The binder, a nanobody, covers a largely helical surface of 7,8-dihydroneopterin aldolase from Kaistia, where nonpolar side chains lie between charged ones. All structures and outcomes described here are computed by a structural model and, though plausible, have not been verified by measurement.

Target sequence: MTDRIFINDLRFFGFHGVLPEEAVLGQRFRVDITAELDLAEAGRTDDLTKTVHYGEMAVLIEEIGRTHRYKLIEALAEAIAKAVFETYPPVERLTVRVTKPEAPVPLATGVISIEIERERPRD

Starting binder sequence: QLQLVESGGGLVQAGGSMRLSCAASGFGYIYLMGWHRQAPGKQRELVAKIIASYTDYDDSVKGRFTISRDNTKNTVYLQMNSLKVEDTAVYYCAASTLEGGDVEKYWGQGTQVTVSS

Modelled complex:
């Protein structure tokens, strides 16, 4: 499968992180996702039922990031992946990248990101 | 303790209307709420769902049913108009949450809707 939906540069304010100041002050986060699914029939037929509602998906991801708190951005990425698979059955594989552009680390430069790739879990 | 309580079901004549309610108590953030139904001898099927302000409906109920949500009360509603005998089913409220990075799906006890001709 090679067809993909990209939802990039989703920004939200959240309180994820292990440091006390992260939990109290919060910071901005960026999420980028790539969802793999078969888009051929939707493209041939112009039929909304043959794809997923990617506007809805973007809002779901933003709300999870804004309303939950995780110590690790790896855990946030896992939560996003599980929610997307739960909500959108056509999605077979998902890549989730979470970035802390303003991580409170004693570094002059650098941007910290993590990325996970997951296949739809089998029942 | 986490609880979904449906109300509003009962008997109604074809062509009539009915409103179902589902109150969620003890929950934190619920990212998806919806209604499913199960007719005798059939599998439970999605009727309507709501994520934030986005709603989605099974084709068999589009234009007749409306899902809405009151986030201040964690309550979801299903307004059912122009009811048909084939809408007869047990209607279940569903809610999806995240607990420690895992999806948790909760179901209500179900409420019977019976549509008579």
């Amino acid at each position: 499968m090679t067809d993909r939906i990209f939802i990039n540069d989703l920004r939200f304010f959240g309180f994820h992180g292990v440091l006390p100041e992260e939990a109290v002050l919060g910071q901005r986060f960026r999420v980028d996702i790539t969802a793999e699914l078969d888009l051929a029939e939707a493209g041939r037929t112009d039929d909304l039922t043959k794809t997923v509602h990617y506007g809805e998906m973007a809002v779901l991801i933003e709300e999870i990031g804004r309303t939950h708190r995780y110590k690790l951005i790896e855990a946030l990425a896992e939560a996003i992946a599980k929610a997307v698979f739960e909500t959108y059955p056509p999605v077979e594989r998902l890549t989730v990248r979470v970035t802390k552009p303003e991580a409170p680390v004693p570094l002059a430069t650098g941007v910290i990101s993590i990325e996970i790739e997951r296949e739809r879990p089998r029942d | 303790q986490l609880q979904l309580v449906e109300s509003g079901g009962g008997l109604v004549q074809a062509g009539g209307s009915m409103r179902l309610s589902c109150a969620a108590s003890g929950f934190g953030y619920i990212y998806l709420m919806g209604w499913h139904r199960q007719a005798p001898g059939k599998q439970r099927e999605l009727v309507a769902k709501i994520i934030a302000s986005y709603t989605d409906y099974d084709d068999s109920v589009k234009g007749r049913f409306t899902i809405s949500r009151d986030n201040t009360k964690n309550t979801v509603y299903l307004q059912m108009n122009s009811l048909k005998v084939e809408d007869t089913a047990v209607y279940y409220c569903a809610a999806s949450t995240l607990e420690g990075g895992d999806v948790e799906k909760y179901w209500g006890q179900g409420t019977q809707v019976t549509v008579s001709s």

Residues are numbered sequentially along each chain, not by an antibody scheme. In the starting binder's CDR1, Tyr29 hydrogen-bonds to target Glu63 and rests against Thr67 and His68, while Tyr31 and Leu32 meet target Leu60, Ala83 and Thr87. In CDR2, Lys49 forms a salt bridge with target Glu56, which binder Ile51 and Tyr54 also touch. CDR3 supplies nonpolar contacts through Leu98 and Val103, and salt bridges from Asp102 and Lys105 to target Lys82 and Glu86, respectively. Each step applies a mutation to the best design so far.

## Step 1: p.Tyr54Gln

Relative to the starting design, p.Tyr54Gln makes the predicted interaction with the target much weaker. The tyrosine lies against target His53, Gly55, Glu56 and Val59, whereas the glutamine variant cannot be placed reliably. A flexible, polar side chain may be a poor substitute for the ring's nonpolar surface.

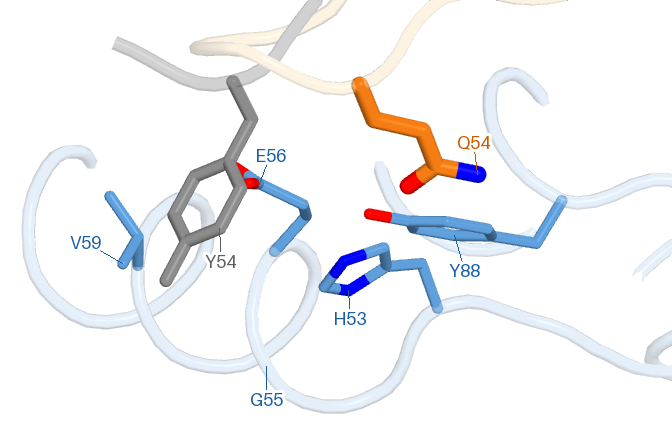
Close-up of p.Tyr54Gln, with the old side chain in gray, the new one in orange and target residues, including His53, Glu56 and Val59, in blue. Dashes in these pictures mark polar contacts in a single prediction; only those that persist from model to model count as bonds in the text.

## Step 2: p.Leu32Ser

The p.Leu32Ser variant shows far poorer predicted binding. Leucine touches only target Thr87, yet with serine no dependable binding arrangement emerges. That contact hardly explains so large a loss, so the leucine may also support the binder's own loops.

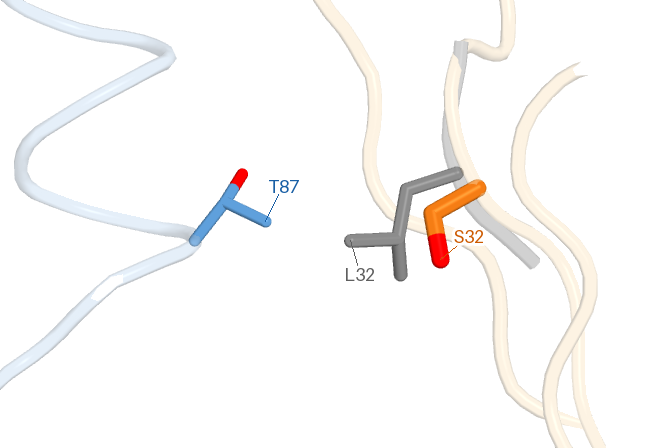
The p.Leu32Ser mutation beside target Thr87.

## Step 3: p.Tyr54Leu

If p.Tyr54Leu is introduced, binding is expected to weaken. The variant's position is uncertain, so it is unclear whether leucine inherits any of the tyrosine's contacts around target Glu56 and Val59. The loss is milder than with glutamine, suggesting that nonpolar character helps but is not sufficient.

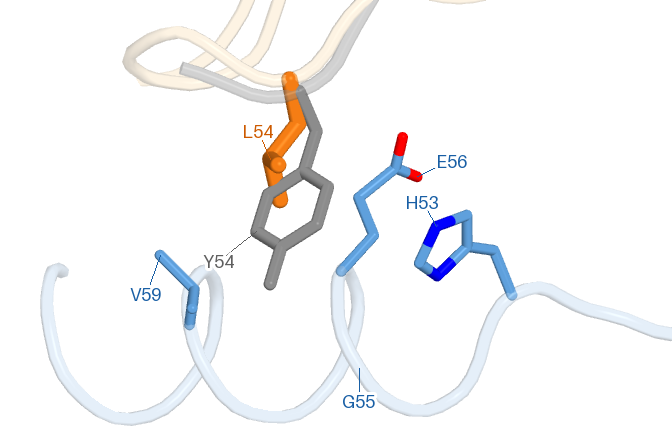
The p.Tyr54Leu variant laid onto the earlier design's pose, with target His53, Gly55, Glu56 and Val59.

## Step 4: p.Asp102Arg

Between p.Asp102Arg and the best design so far, the predicted advantage goes to the existing design. Aspartate pairs with target Lys82, while the arginine variant has no well-defined placement. Reversing the charge probably turns that attraction into repulsion.

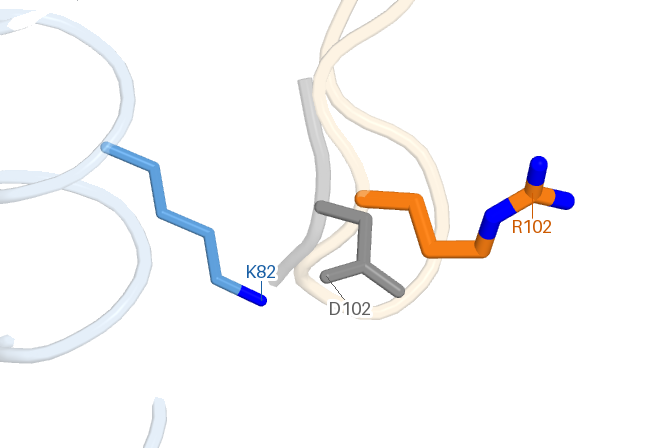
The p.Asp102Arg mutation beside target Lys82.

## Step 5: p.Gly100Asp

In the model, the p.Gly100Asp variant looks like a much worse binder than the best design so far. Binder Gly100 has no consistent partner on the target, and the variant docks unconvincingly, so contacts do not explain the result. Glycine may permit a CDR3 backbone shape that aspartate disfavors.

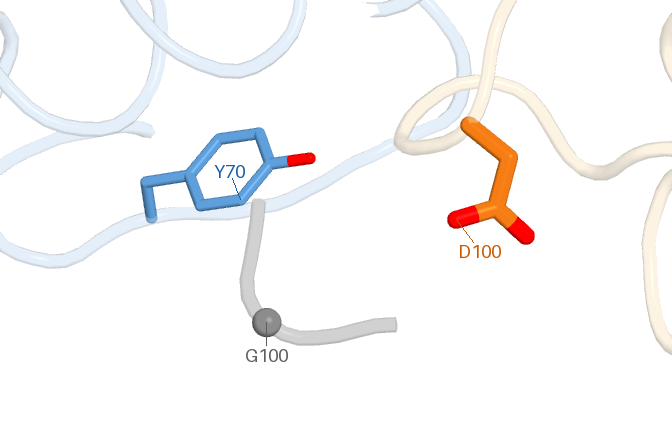
The p.Gly100Asp variant laid onto the earlier design's pose, near target Tyr70.

## Step 6: p.Ile51Tyr

Relative to the best design so far, p.Ile51Tyr makes the computed interaction weaker. Isoleucine fits against target Glu56 and Leu60, but no trustworthy contacts can be assigned to the tyrosine. Its ring may be too bulky for this space.

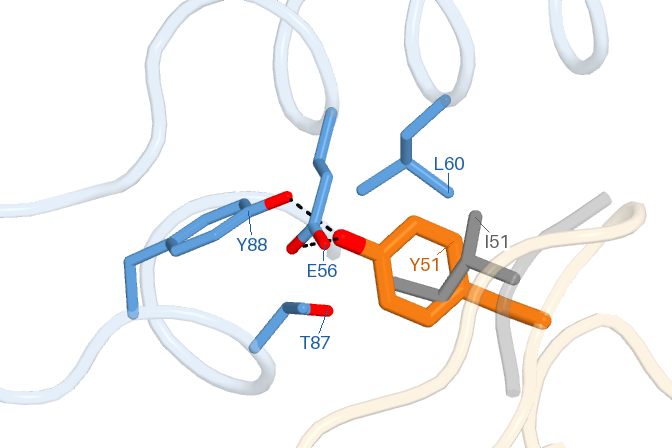
The p.Ile51Tyr mutation with target Glu56, Leu60, Thr87 and Tyr88.

## Step 7: p.Leu98Ile

The p.Leu98Ile variant shows poorer modelled binding. Leucine nestles among target Ile64, His68 and Ala79, and with isoleucine the complex becomes uncertain. Since the two side chains are equal in size and both nonpolar, the position of the branch probably matters.

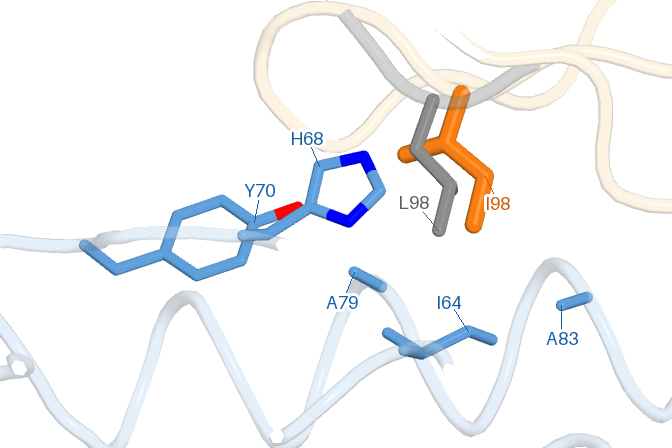
The p.Leu98Ile mutation among target residues including Ile64, His68 and Ala79.

## Step 8: p.Gly101Asp

If p.Gly101Asp is introduced, binding is predicted to stay about the same. Glycine only grazes target Tyr70, Ala79 and Lys82, and aspartate finds no lasting partner. Elsewhere, binder Tyr29 loses contact with target Thr67, binder Leu32 leaves target Thr87, and binder Asp102 gives up its salt bridge. The contacts do not explain why these losses cost so little. The mutation is not kept.

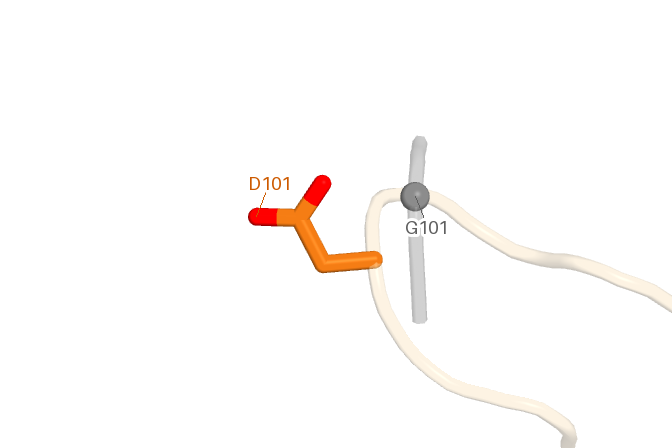
The p.Gly101Asp site with the old binder laid onto the new pose and no target residue near enough to draw.

## Step 9: p.Gly101Pro

Comparing p.Gly101Pro with the best design so far gives a tie in predicted binding. Proline does not retain even the glycine's faint contacts, and the binder sits differently on the target. The tie therefore compares two arrangements and does not show that proline suits the original one. Glycine stays.

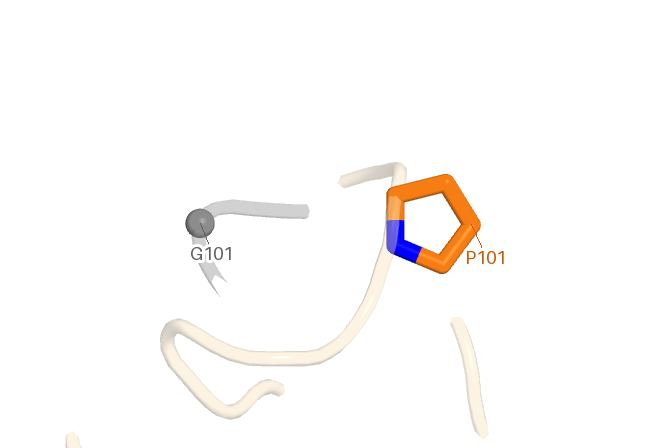
The p.Gly101Pro site with the old binder laid onto the new pose and no target residue within drawing range.

## Step 10: p.Tyr54Arg

The p.Tyr54Arg variant is modelled as a far worse binder than the best design so far. The tyrosine's contacts around target Val59 give way to an unresolved interface. Although target Glu56 offers an opposite charge, arginine fares as badly as glutamine, which suggests that long polar side chains fit poorly here.

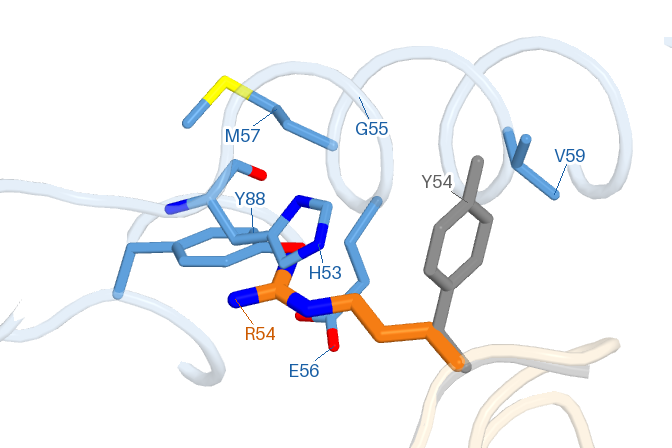
The p.Tyr54Arg variant laid onto the earlier design's pose, with target residues including His53, Glu56 and Val59.

## Step 11: p.Tyr31Arg

Relative to the best design so far, p.Tyr31Arg makes the predicted interaction much weaker. The tyrosine covers target Leu60 and Ala83, whereas the arginine variant finds no convincing fit. Both target residues are nonpolar, so burying a charge against them is likely to be costly.

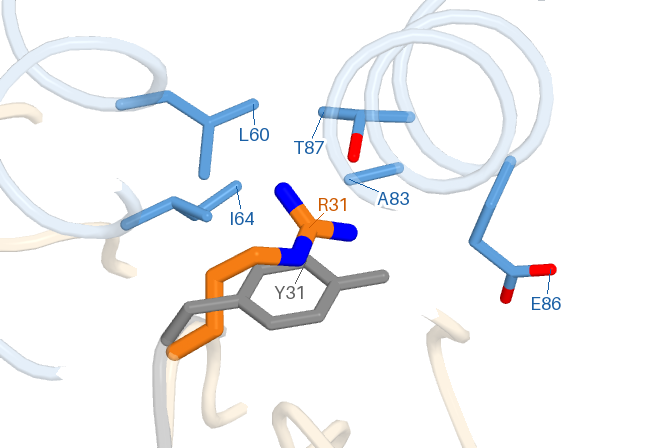
The p.Tyr31Arg variant laid onto the earlier design's pose, with target residues including Leu60, Ile64 and Ala83.

## Step 12: p.Leu98Tyr

The p.Leu98Tyr variant shows essentially unchanged predicted binding. Where leucine sits against target Ile64, His68 and Ala79, tyrosine merely brushes target Val59, and the binder adopts another orientation. The ring thus does not take over the leucine's role, and its slight contact does not account for the tie. Leucine is retained.

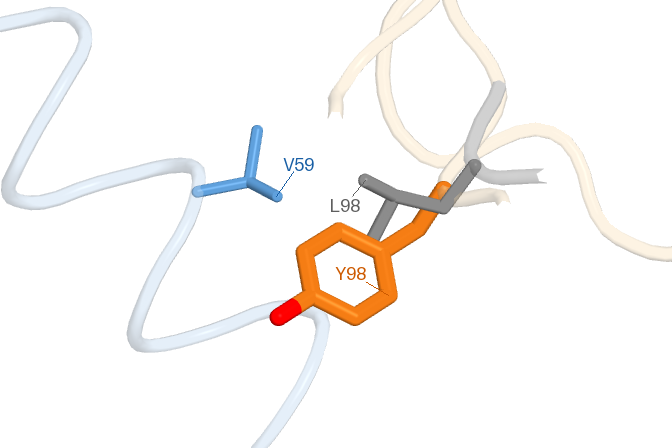
The p.Leu98Tyr mutation near target Val59, with the old binder laid onto the new pose.

## Step 13: p.Asp102Gly

If p.Asp102Gly is introduced, binding is expected to weaken sharply. Glycine cannot form the aspartate's salt bridge to target Lys82, and the binder's placement becomes unreliable. Because the loss exceeds that from charge reversal, charge is unlikely to be the whole explanation, and added flexibility in CDR3 may contribute.

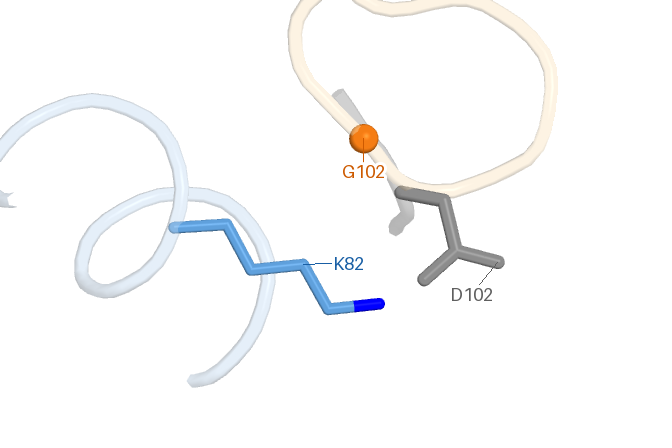
The p.Asp102Gly mutation beside target Lys82.

## Step 14: p.Gly101Thr

Between p.Gly101Thr and the best design so far, the predicted advantage goes to the variant. Where glycine scarcely reaches the surface, threonine settles against target Tyr70, Ala75, Glu78 and Ala79. The backbone of binder Gly100 also gains a hydrogen bond to target Tyr70.

Threonine plausibly fills a small vacancy without proline's backbone constraint or aspartate's negative charge, which target Glu78 could repel. The mutation is carried forward.

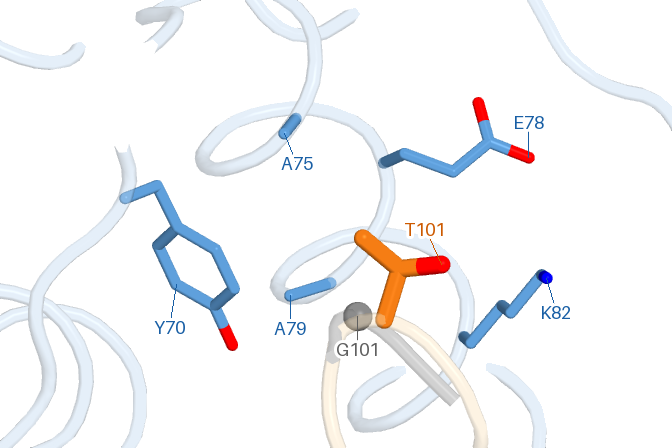
The p.Gly101Thr mutation with target Tyr70, Ala75, Glu78, Ala79 and Lys82.

## Step 15: p.Tyr54Val

In the model, the p.Tyr54Val variant looks like a better binder than the best design so far, which now carries Thr101. Valine keeps the contacts with target Glu56 and Val59 but gives up His53 and Gly55. Binder Ala52 now meets target Glu63, while binder Asp56 comes close to target Glu56, a potentially unfavorable pairing of like charges.

A compact nonpolar side chain may let CDR2 sit closer to the helix than tyrosine or leucine allows. However, the other replacements at this position lack Thr101, so the comparison with them is imperfect. Valine is carried forward.

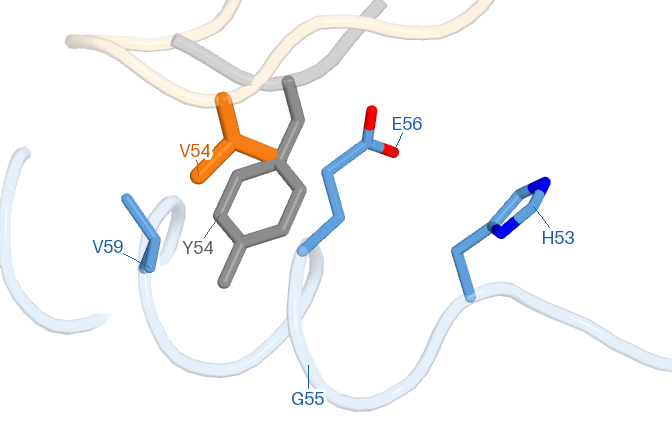
The p.Tyr54Val mutation with target His53, Gly55, Glu56 and Val59.

## Step 16: p.Leu98Ile

Relative to the best design so far, now bearing Val54 and Thr101, p.Leu98Ile makes the predicted interaction weaker. Isoleucine retains target Ile64 and His68 but loses Ala79. Binder Thr101 also parts from target Tyr70 and Ala79, and binder Ala52 from target Glu63.

In exchange, binder Tyr31 hydrogen-bonds to target Thr87, the Thr101 backbone does so to target Lys82, and binder Lys49 presses against target Glu56. These gains apparently fail to compensate. As in step 7, branching next to the backbone seems to fit less well, and leucine is kept.

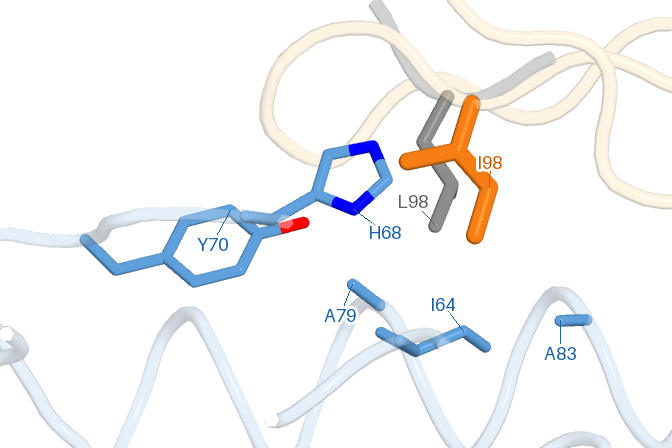
The p.Leu98Ile mutation with target Ile64, His68, Tyr70, Ala79 and Ala83.

## The resulting design

The best design overall is p.Tyr54Val + p.Gly101Thr. It is predicted to bind far better than the start, and its interface is modelled with confidence.

Final binder sequence: QLQLVESGGGLVQAGGSMRLSCAASGFGYIYLMGWHRQAPGKQRELVAKIIASVTDYDDSVKGRFTISRDNTKNTVYLQMNSLKVEDTAVYYCAASTLEGTDVEKYWGQGTQVTVSS

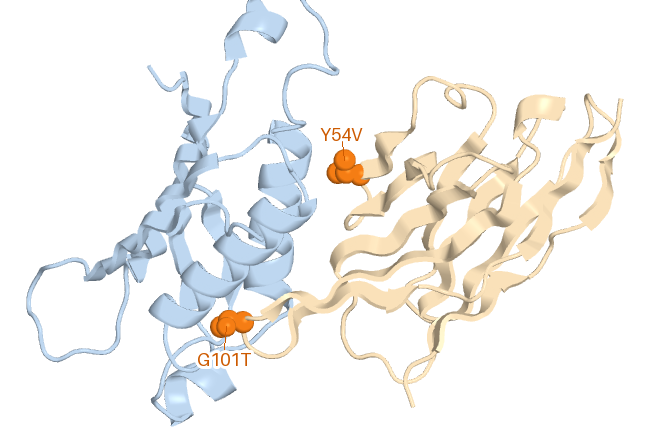
The whole final complex, with the target in pale blue, the binder in pale orange and the side chains of p.Tyr54Val + p.Gly101Thr as orange spheres.

The predictions favor a binder that covers the target's nonpolar patch of Leu60, Ile64, Ala79 and Ala83 with aromatic and aliphatic side chains, here Tyr31, Ile51 and Leu98. Beside this patch they favor compact, uncharged residues: valine at binder position 54 against target Val59, and threonine at 101 against target Tyr70 and Ala79. Binder Asp102 is best left facing target Lys82, and Gly100 and Leu32 are worth preserving, possibly for loop structure. Binder Tyr29, Lys49, Val103 and Lys105 also contribute contacts, although no step tests them.

The predictions disfavor long polar side chains at binder position 54, where leucine also falls short, as well as arginine at 31, serine at 32, tyrosine at 51, isoleucine at 98, aspartate at 100, and arginine or glycine at 102. On this surface, the shape of a side chain appears to matter alongside its chemistry, since even exchanging leucine for its isomer weakens predicted binding.